# Designing an antibody Fv against a YokU family protein

The target is a YokU family protein from Bacillaceae. Its binding site is a lysine-rich surface of helices and loops toward the C-terminus.

Target sequence: MECLWCEEEGAETFLNTVYWELPDGSRSIELKNVPSVKCRACGVDYQEEDIIEKIETQLLLVETKQLPSSVNYEDFIKMPRCLKKNYLK

Starting antibody: VH: EVQLQQSGPELVKPGASVKISCKASGYTFTTFAMNWMKQSPEKSLEWIGEIIPLIGITTDNQKFKAKATLTVDKSSSTAYMQLKSLTSEDSAVYYCARSGFWYWGQGTSVTVSS VL: DIVLTQSPASLAVSLGQRATISCRASESLIEDDVDQLQWYQQKPGQPPKVLIYAADMLGSGVPARFSGSGSGTDFSLNIHPVEEDDIAMYFCQQSADDVLTFGGGTKLEIK

The predicted pose of the binder on its target:
Amino acid sequence: MECLWCEEEGAETFLNTVYWELPDGSRSIELKNVPSVKCRACGVDYQEEDIIEKIETQLLLVETKQLPSSVNYEDFIKMPRCLKKNYLK
Amino acid sequence: EVQLQQSGPELVKPGASVKISCKASGYTFTTFAMNWMKQSPEKSLEWIGEIIPLIGITTDNQKFKAKATLTVDKSSSTAYMQLKSLTSEDSAVYYCARSGFWYWGQGTSVTVSS
Amino acid sequence: DIVLTQSPASLAVSLGQRATISCRASESLIEDDVDQLQWYQQKPGQPPKVLIYAADMLGSGVPARFSGSGSGTDFSLNIHPVEEDDIAMYFCQQSADDVLTFGGGTKLEIK
């Protein structure tokens, strides 16, 4: 696939561990096994826009005081929400 | 610890109105939507609607739009549901539950009899 | 509204055996790659208690003999081994739509 940054062919998907700042800026959490892209040509790694949106939407909708410091991405996106997504518009 | 305490049983005549309270404690009341459910004898649960306490916005099941009005009092951390123009069809147990549905009130029995 | 159809309406299972309860949705329950399907247990005089959320996630404090499976429109609750404490009503519920709906319920008995 084409790299978002350098536009060369050779980007491929993998699972990455990332640190994500909470919306209030109070702390970061470790998200494990996040769907990510790595480019062999320029060496960057990143999350595609739809993955970023899912993470940030979930963080706006869950009770962040109860978030563990480290959590698996698939468990994180399944966490019970305080509010429905349609309230974010 | 999170608790939702509902008001006591209501025995009322047809045509009356009742207002059921749901007092929340043990969490930040304004963070979670509050849901209301109806459970009639031998019927499944029906979702009436929910209210966001911070801004007072509701999402209603259209079936209950003319029957139920949801409000909150943020200063007392209490959600309310008013049922109007009661008929025997409204006889049920009514529950409040915080979004996520991990915490439910104990239920309020409403009996409408002539 | 999304219709949830549970089957069977009742079932009787011997202690130690497997109980399987089905829930079928009239449309897909997937929202943001998550199946928005919950399972509840309700005993007489009590509010419902969450057993399973997101189709297959075990609720906190729920015994591991409960499990959920399925995706999209077809879901199952499994109880294995069935114990006497499991005599209850069981409901599925969807949160994929703005209007939340429940299944009709399944009564579990010990035979």

All structures and outcomes here come from computation, and none has been measured in the laboratory. Antibody residues are marked HC (heavy chain) or LC (light chain), and unmarked residues belong to the target. Numbering is sequential along each chain. Each round mutates the running best, initially the starting antibody.

1. Which is predicted to bind more strongly, the running best or a variant with HC Phe32 to Tyr and HC Glu50 to Leu? The phenylalanine rests against Glu63 and Cys82, while the glutamate forms a salt bridge with Lys84 and a hydrogen bond with Tyr87. The running best is predicted to be stronger, and stays. The variant has no reliable pose. Leucine cannot make either polar bond, a plausible cause, though the tyrosine may contribute.

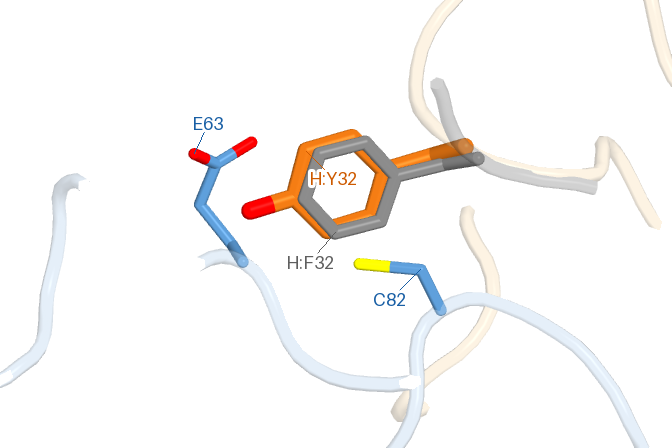
HC Phe32 to Tyr beside Glu63 and Cys82, with the old side chain gray, the new one orange and target residues blue. In every panel, a dashed line is a polar contact in that particular model; the text counts only contacts that most of the models share.

2. Should we expect LC Tyr53 to Phe, at a framework position lying against Pro80, to boost binding? No, a decline is predicted, and the mutation is dropped. The variant cannot be placed with confidence. Only a hydroxyl is removed, so that group seems to matter, although the contacts do not explain why.

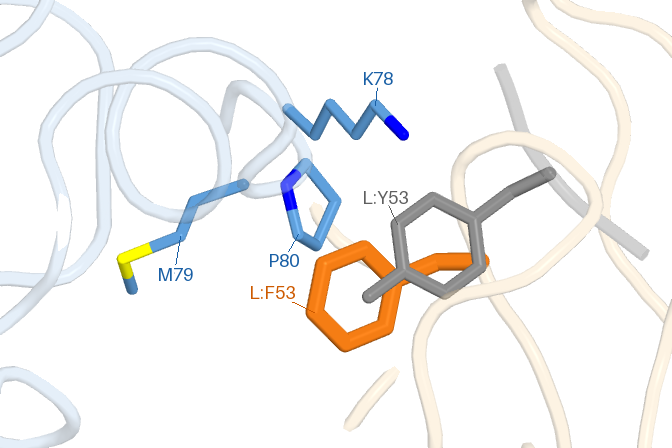
LC Tyr53 to Phe, with Lys78, Met79 and Pro80.

3. Is the combination of HC Ile52 to Phe, LC Asp32 to Tyr and LC Leu100 to Thr expected to be affinity-enhancing, reducing or neutral? The isoleucine meets Leu83 and Tyr87, the aspartate pairs with Arg81 and Lys85, and the leucine grazes Lys84. It is predicted to be strongly affinity-reducing, and is discarded. No dependable pose emerges. Lost salt bridges and crowding by the new rings are both possible causes.

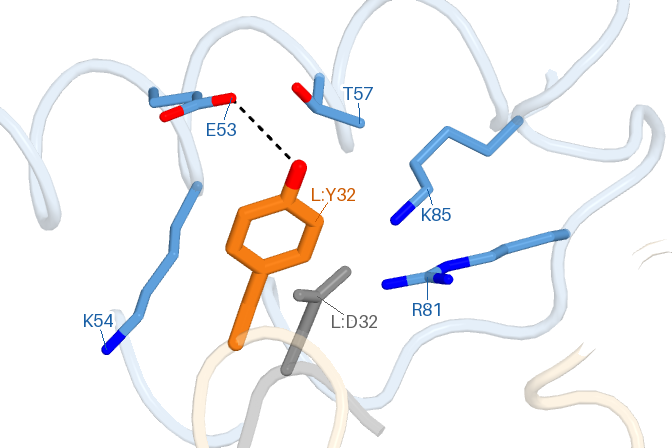
LC Asp32 to Tyr, with target residues including Lys54, Arg81 and Lys85.

4. Would HC Thr31 to Trp with LC Asp33 to Gly make the binder better? The threonine touches Cys82, and the aspartate forms a salt bridge with Lys54. Probably not; the prediction is far worse, and neither is kept. The binding geometry becomes uncertain. Glycine leaves Lys54 without its partner, and tryptophan may be too bulky.

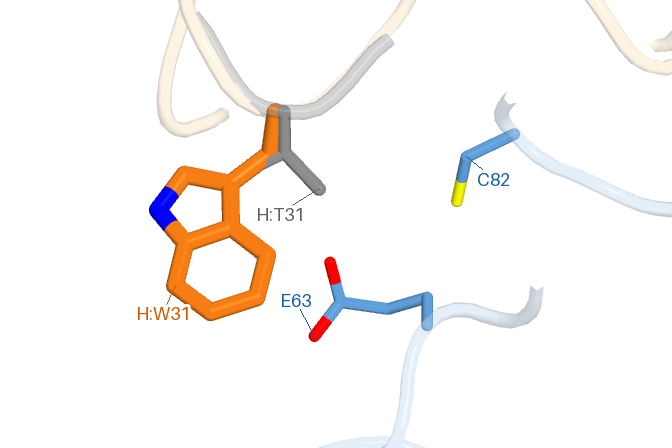
HC Thr31 to Trp, laid onto the earlier design's pose beside Glu63 and Cys82.

5. Is a variant with LC Asp32 to Val, LC Asp98 to Asn and LC Leu100 to Met modelled as a stronger binder? The first aspartate pairs with Arg81 and Lys85, the second hydrogen-bonds to Asn86 and has a backbone bond with Lys84, and the leucine skims Lys84. No, it is predicted to be much weaker, and is set aside. Its contacts cannot be assigned, but removing two negative charges probably costs attraction to this basic surface.

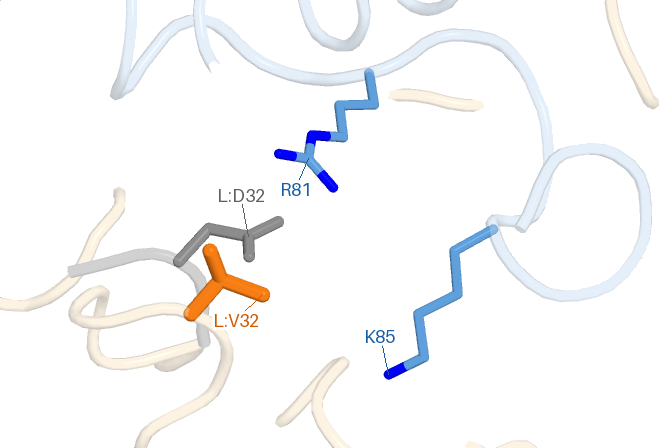
LC Asp32 to Val, with Arg81 and Lys85.

6. Is the antibody expected to keep, gain or lose binding with HC Glu50 to Phe and LC Asp56 to Gly? The glutamate engages Lys84 and Tyr87, and the aspartate pairs with Lys78. A large loss is predicted, so the running best stands. The variant finds no convincing placement. Each mutation removes a lysine's acidic partner, which may explain the loss.

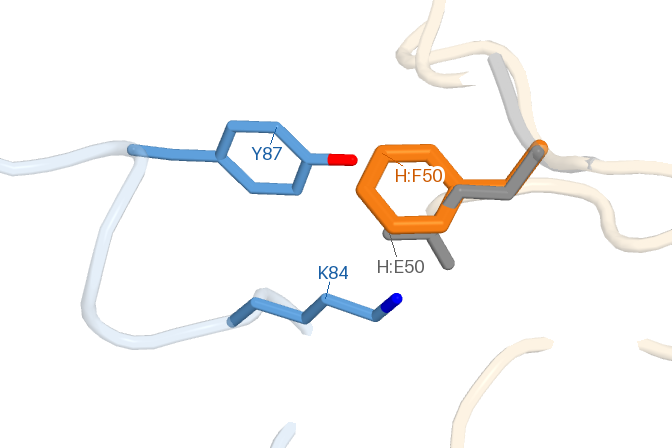
HC Glu50 to Phe, overlaid on the earlier design's pose with Lys84 and Tyr87.

7. How does HC Ile52 to Gly with HC Ser99 to Asp rank against the running best? The isoleucine lies against Leu83 and Tyr87, while the serine touches Cys82 and hydrogen-bonds to its backbone. The running best is predicted to bind far more strongly, and remains. There is no trustworthy new pose. Glycine probably leaves a hydrophobic gap, and aspartate cannot donate a hydrogen bond as serine's hydroxyl can.

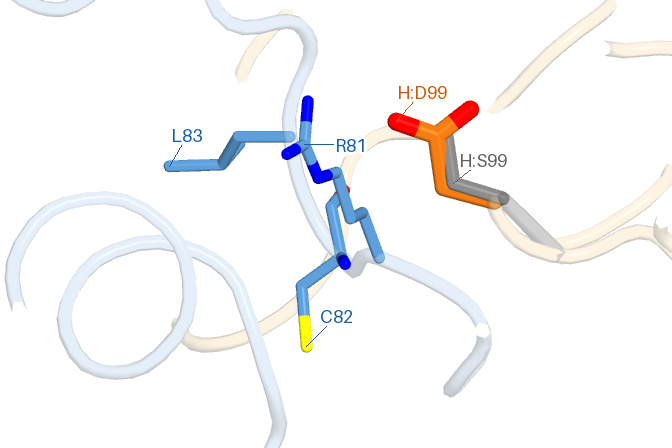
HC Ser99 to Asp, laid onto the earlier design's pose with Arg81, Cys82 and Leu83.

8. Should we expect a boost from HC Gly100 to Asp, where the glycine only brushes Pro80 and Arg81? Yes, a boost is predicted, and this becomes the running best. The aspartate's contacts are just as faint, so they do not explain the gain. Longer-range attraction to Arg81 and nearby lysines is one possibility.

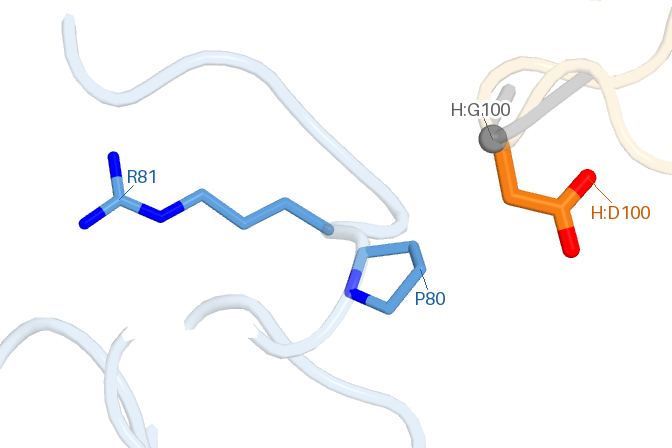
HC Gly100 to Asp, with Pro80 and Arg81.

9. Do HC Ser99 to Arg, HC Asp100 to Gly and LC Met57 to Leu together enhance predicted affinity, reduce it or leave it alone? The serine bonds to the Cys82 backbone, the aspartate sits near Pro80 and Arg81, and the methionine touches Asp75 and Lys78. The set is computed to be about neutral, and is not adopted. Arginine lies along Cys82, Leu83 and Lys84, close to that lysine's like charge. Glycine gains a backbone bond with Arg81, leucine retains only Lys78, and packing shifts elsewhere. Gains and losses may cancel.

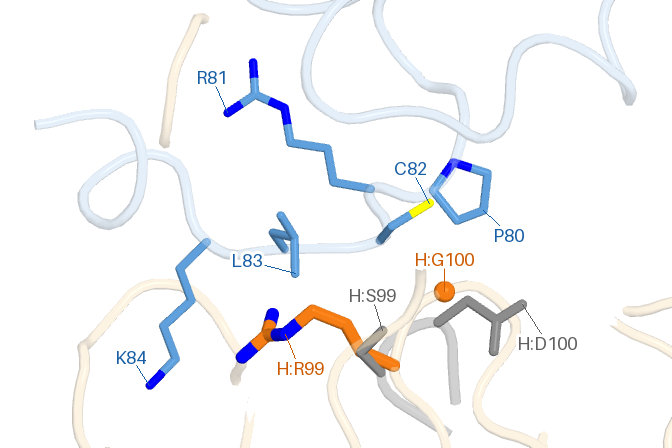
HC Ser99 to Arg and HC Asp100 to Gly, with Pro80 through Lys84.

10. Would HC Thr31 to Ile with HC Asp100 to Gly improve the binder? The threonine now only grazes Glu63, Cys82 and Leu83, as the aspartate does Pro80 and Arg81. Probably not; the pair is modelled as worse, and is dropped. Both positions remain in marginal contact, with isoleucine no longer reaching Glu63. Undoing round 8 is a likely cause, though it is not isolated here.

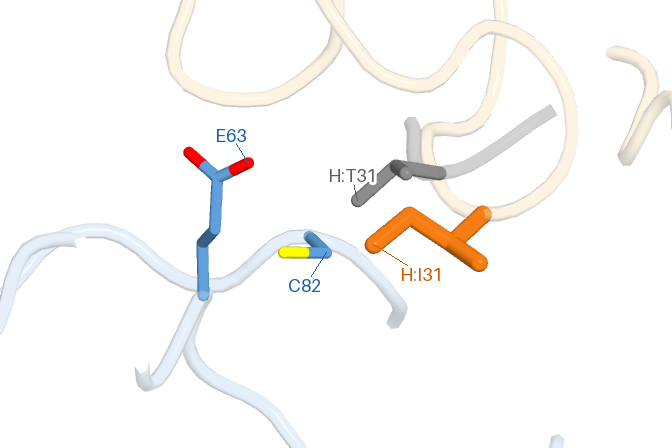
HC Thr31 to Ile, with Glu63 and Cys82.

11. Is the HC Glu50 to Trp variant expected to be a stronger binder? The glutamate lies against Lys84 and Tyr87, making a salt bridge and a hydrogen bond respectively. No, it is predicted to be weaker, so glutamate stays. Tryptophan touches Lys84 but makes neither bond. HC Thr59 and LC Asp98 also lose their hydrogen bonds, although HC Ile55 now meets Tyr87. Bulk seems a poor substitute for this polar network.

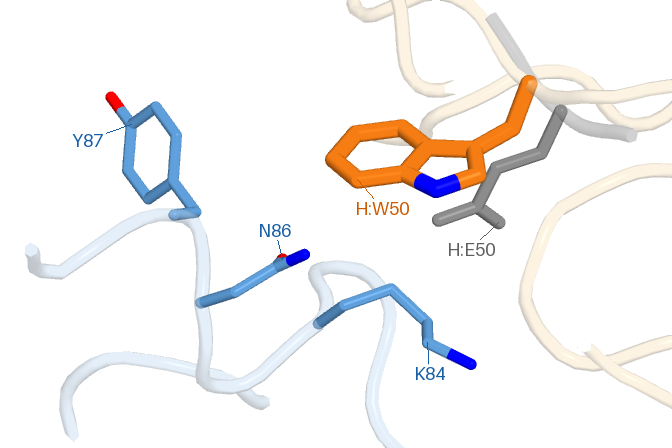
HC Glu50 to Trp, with Lys84, Asn86 and Tyr87.

12. Is binding predicted to be kept, gained or lost with HC Ile52 to Phe and LC Val34 to Asn? The isoleucine contacts Leu83 and Tyr87, and the valine contacts Ile77 and Lys78. A large loss is expected, and both are discarded. The pose is unresolved. The ring may crowd its neighbours, while polar asparagine may suit Ile77 poorly.

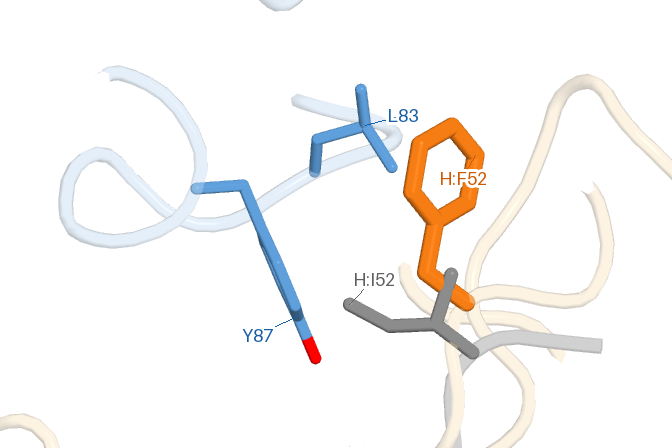
HC Ile52 to Phe, with Leu83 and Tyr87.

13. Which is expected to bind more strongly, the running best or a variant with HC Ile52 to Val and LC Leu100 to Tyr? The isoleucine sits against Leu83 and Tyr87, and the leucine hardly reaches Lys84. The variant is predicted to be stronger, and becomes the running best. Valine preserves both contacts, while tyrosine lies against Lys84 and hydrogen-bonds to it. HC Thr59 also reaches Lys84, though LC Asp98 loses its bond to Asn86. Fuller engagement of Lys84 may explain the pair's gain.

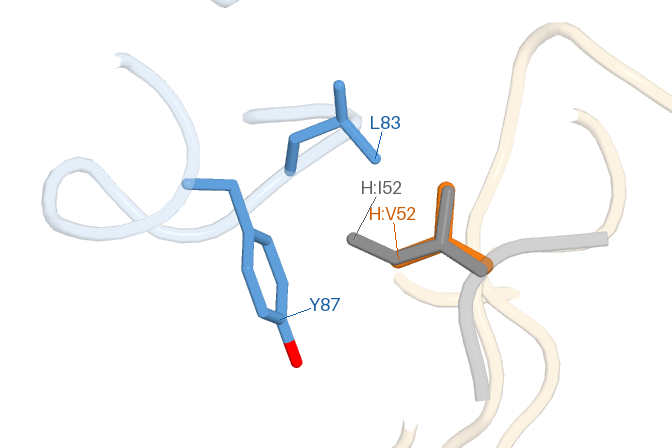
HC Ile52 to Val, with Leu83 and Tyr87.

14. Should we expect LC Asp32 to Glu, LC Gly59 to Ala and LC Val99 to Thr to boost binding? The aspartate pairs with Arg81 and Lys85, and the others make no lasting target contact. Yes, a boost is predicted, and all three are carried forward. Glutamate keeps both salt bridges and adds packing against Lys85, while alanine stays out of contact. LC Thr99 and LC Asp97 gain backbone hydrogen bonds with Lys84 as LC Asp98 loses its own, and HC Glu50 and HC Thr59 stop packing there. Longer acidic reach and a resettled loop may both help.

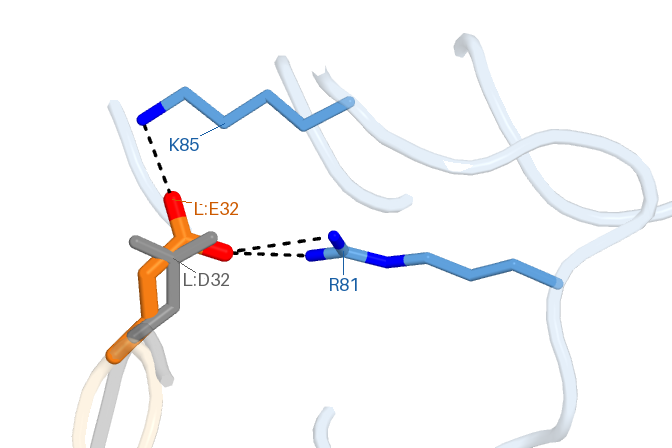
LC Asp32 to Glu, with Arg81 and Lys85.

15. Is LC Thr99 to Arg modelled as affinity-enhancing, reducing or neutral? The threonine has a backbone hydrogen bond with Lys84. It is predicted to be roughly neutral, so threonine stays. Arginine retains the bond, LC Ser95 adds another with Lys84, and LC Tyr53 reaches Lys78. A bond made through the backbone probably tolerates this change of side chain.

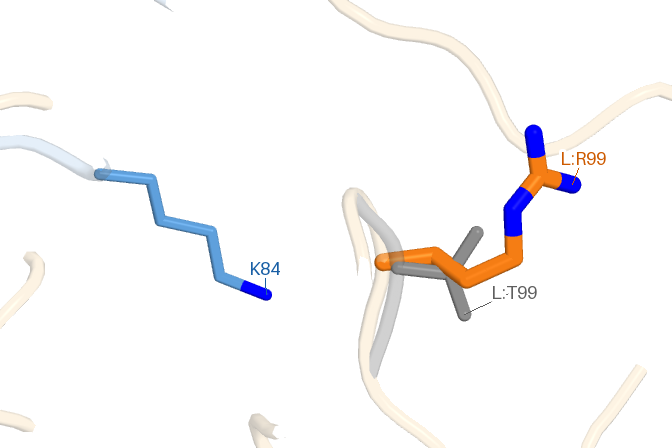
LC Thr99 to Arg, with Lys84.

16. Would HC Glu50 to Val, LC Asp33 to Phe and LC Asp56 to Ser make the binder better? The glutamate touches and hydrogen-bonds to Tyr87, and the aspartates pair with Lys54 and Lys78 respectively. Probably not; the prediction is far worse, and the running best holds. No credible pose remains, plausibly because three acidic contacts disappear together.

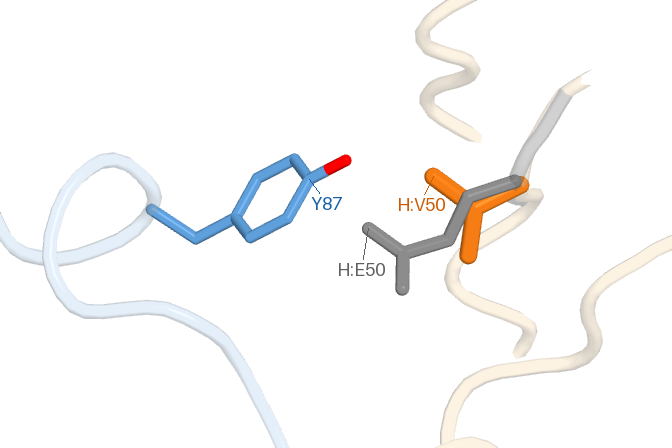
HC Glu50 to Val, overlaid on the earlier design's pose with Tyr87.

The overall best is the design from round 14. It carries HC Ile52 to Val, HC Gly100 to Asp, LC Asp32 to Glu, LC Gly59 to Ala, LC Val99 to Thr and LC Leu100 to Tyr. It is predicted to be far better than the starting antibody, with moderate confidence in its modelled interface.

Final antibody: VH: EVQLQQSGPELVKPGASVKISCKASGYTFTTFAMNWMKQSPEKSLEWIGEIVPLIGITTDNQKFKAKATLTVDKSSSTAYMQLKSLTSEDSAVYYCARSDFWYWGQGTSVTVSS VL: DIVLTQSPASLAVSLGQRATISCRASESLIEEDVDQLQWYQQKPGQPPKVLIYAADMLASGVPARFSGSGSGTDFSLNIHPVEEDDIAMYFCQQSADDTYTFGGGTKLEIK

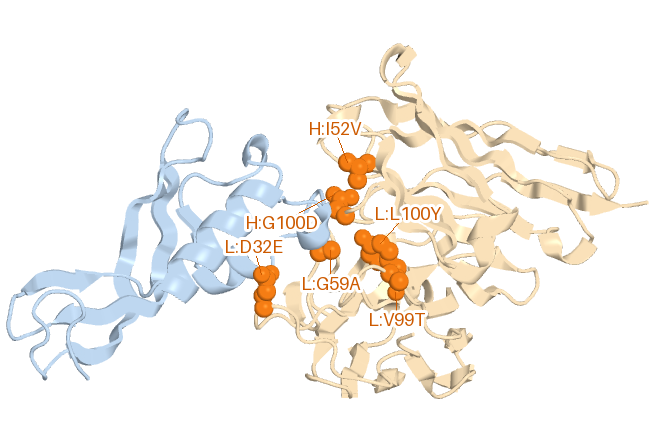
The whole final complex, with the target pale blue, the binder pale orange and side chains that differ from the start as orange spheres.

Against this target, the predictions favor acidic side chains facing the basic ones: LC Glu32 at Arg81 and Lys85, LC Asp33 at Lys54, LC Asp56 at Lys78, and HC Asp100 near Arg81. They also favor hydrogen-bonding partners along the target's C-terminal stretch, with HC Glu50 and HC Thr59 at Tyr87, HC Ser99 and the HC Ala33 backbone at Cys82, and backbone bonds from LC Asp97 and LC Thr99 at Lys84.

The favored packing uses a modest branched side chain, HC Val52, against Leu83 and Tyr87, and another, LC Val34, against Ile77. Aromatics complete the interface, with LC Tyr100 at Lys84, HC Phe32 at Cys82, and LC Tyr53 and HC Trp102 at Pro80.

The predictions disfavor replacing HC Glu50 with a hydrophobic residue or removing the hydroxyl of LC Tyr53. They also argue against stripping the light chain's interface acids or putting phenylalanine or glycine at HC position 52, though that evidence comes only from combined mutations.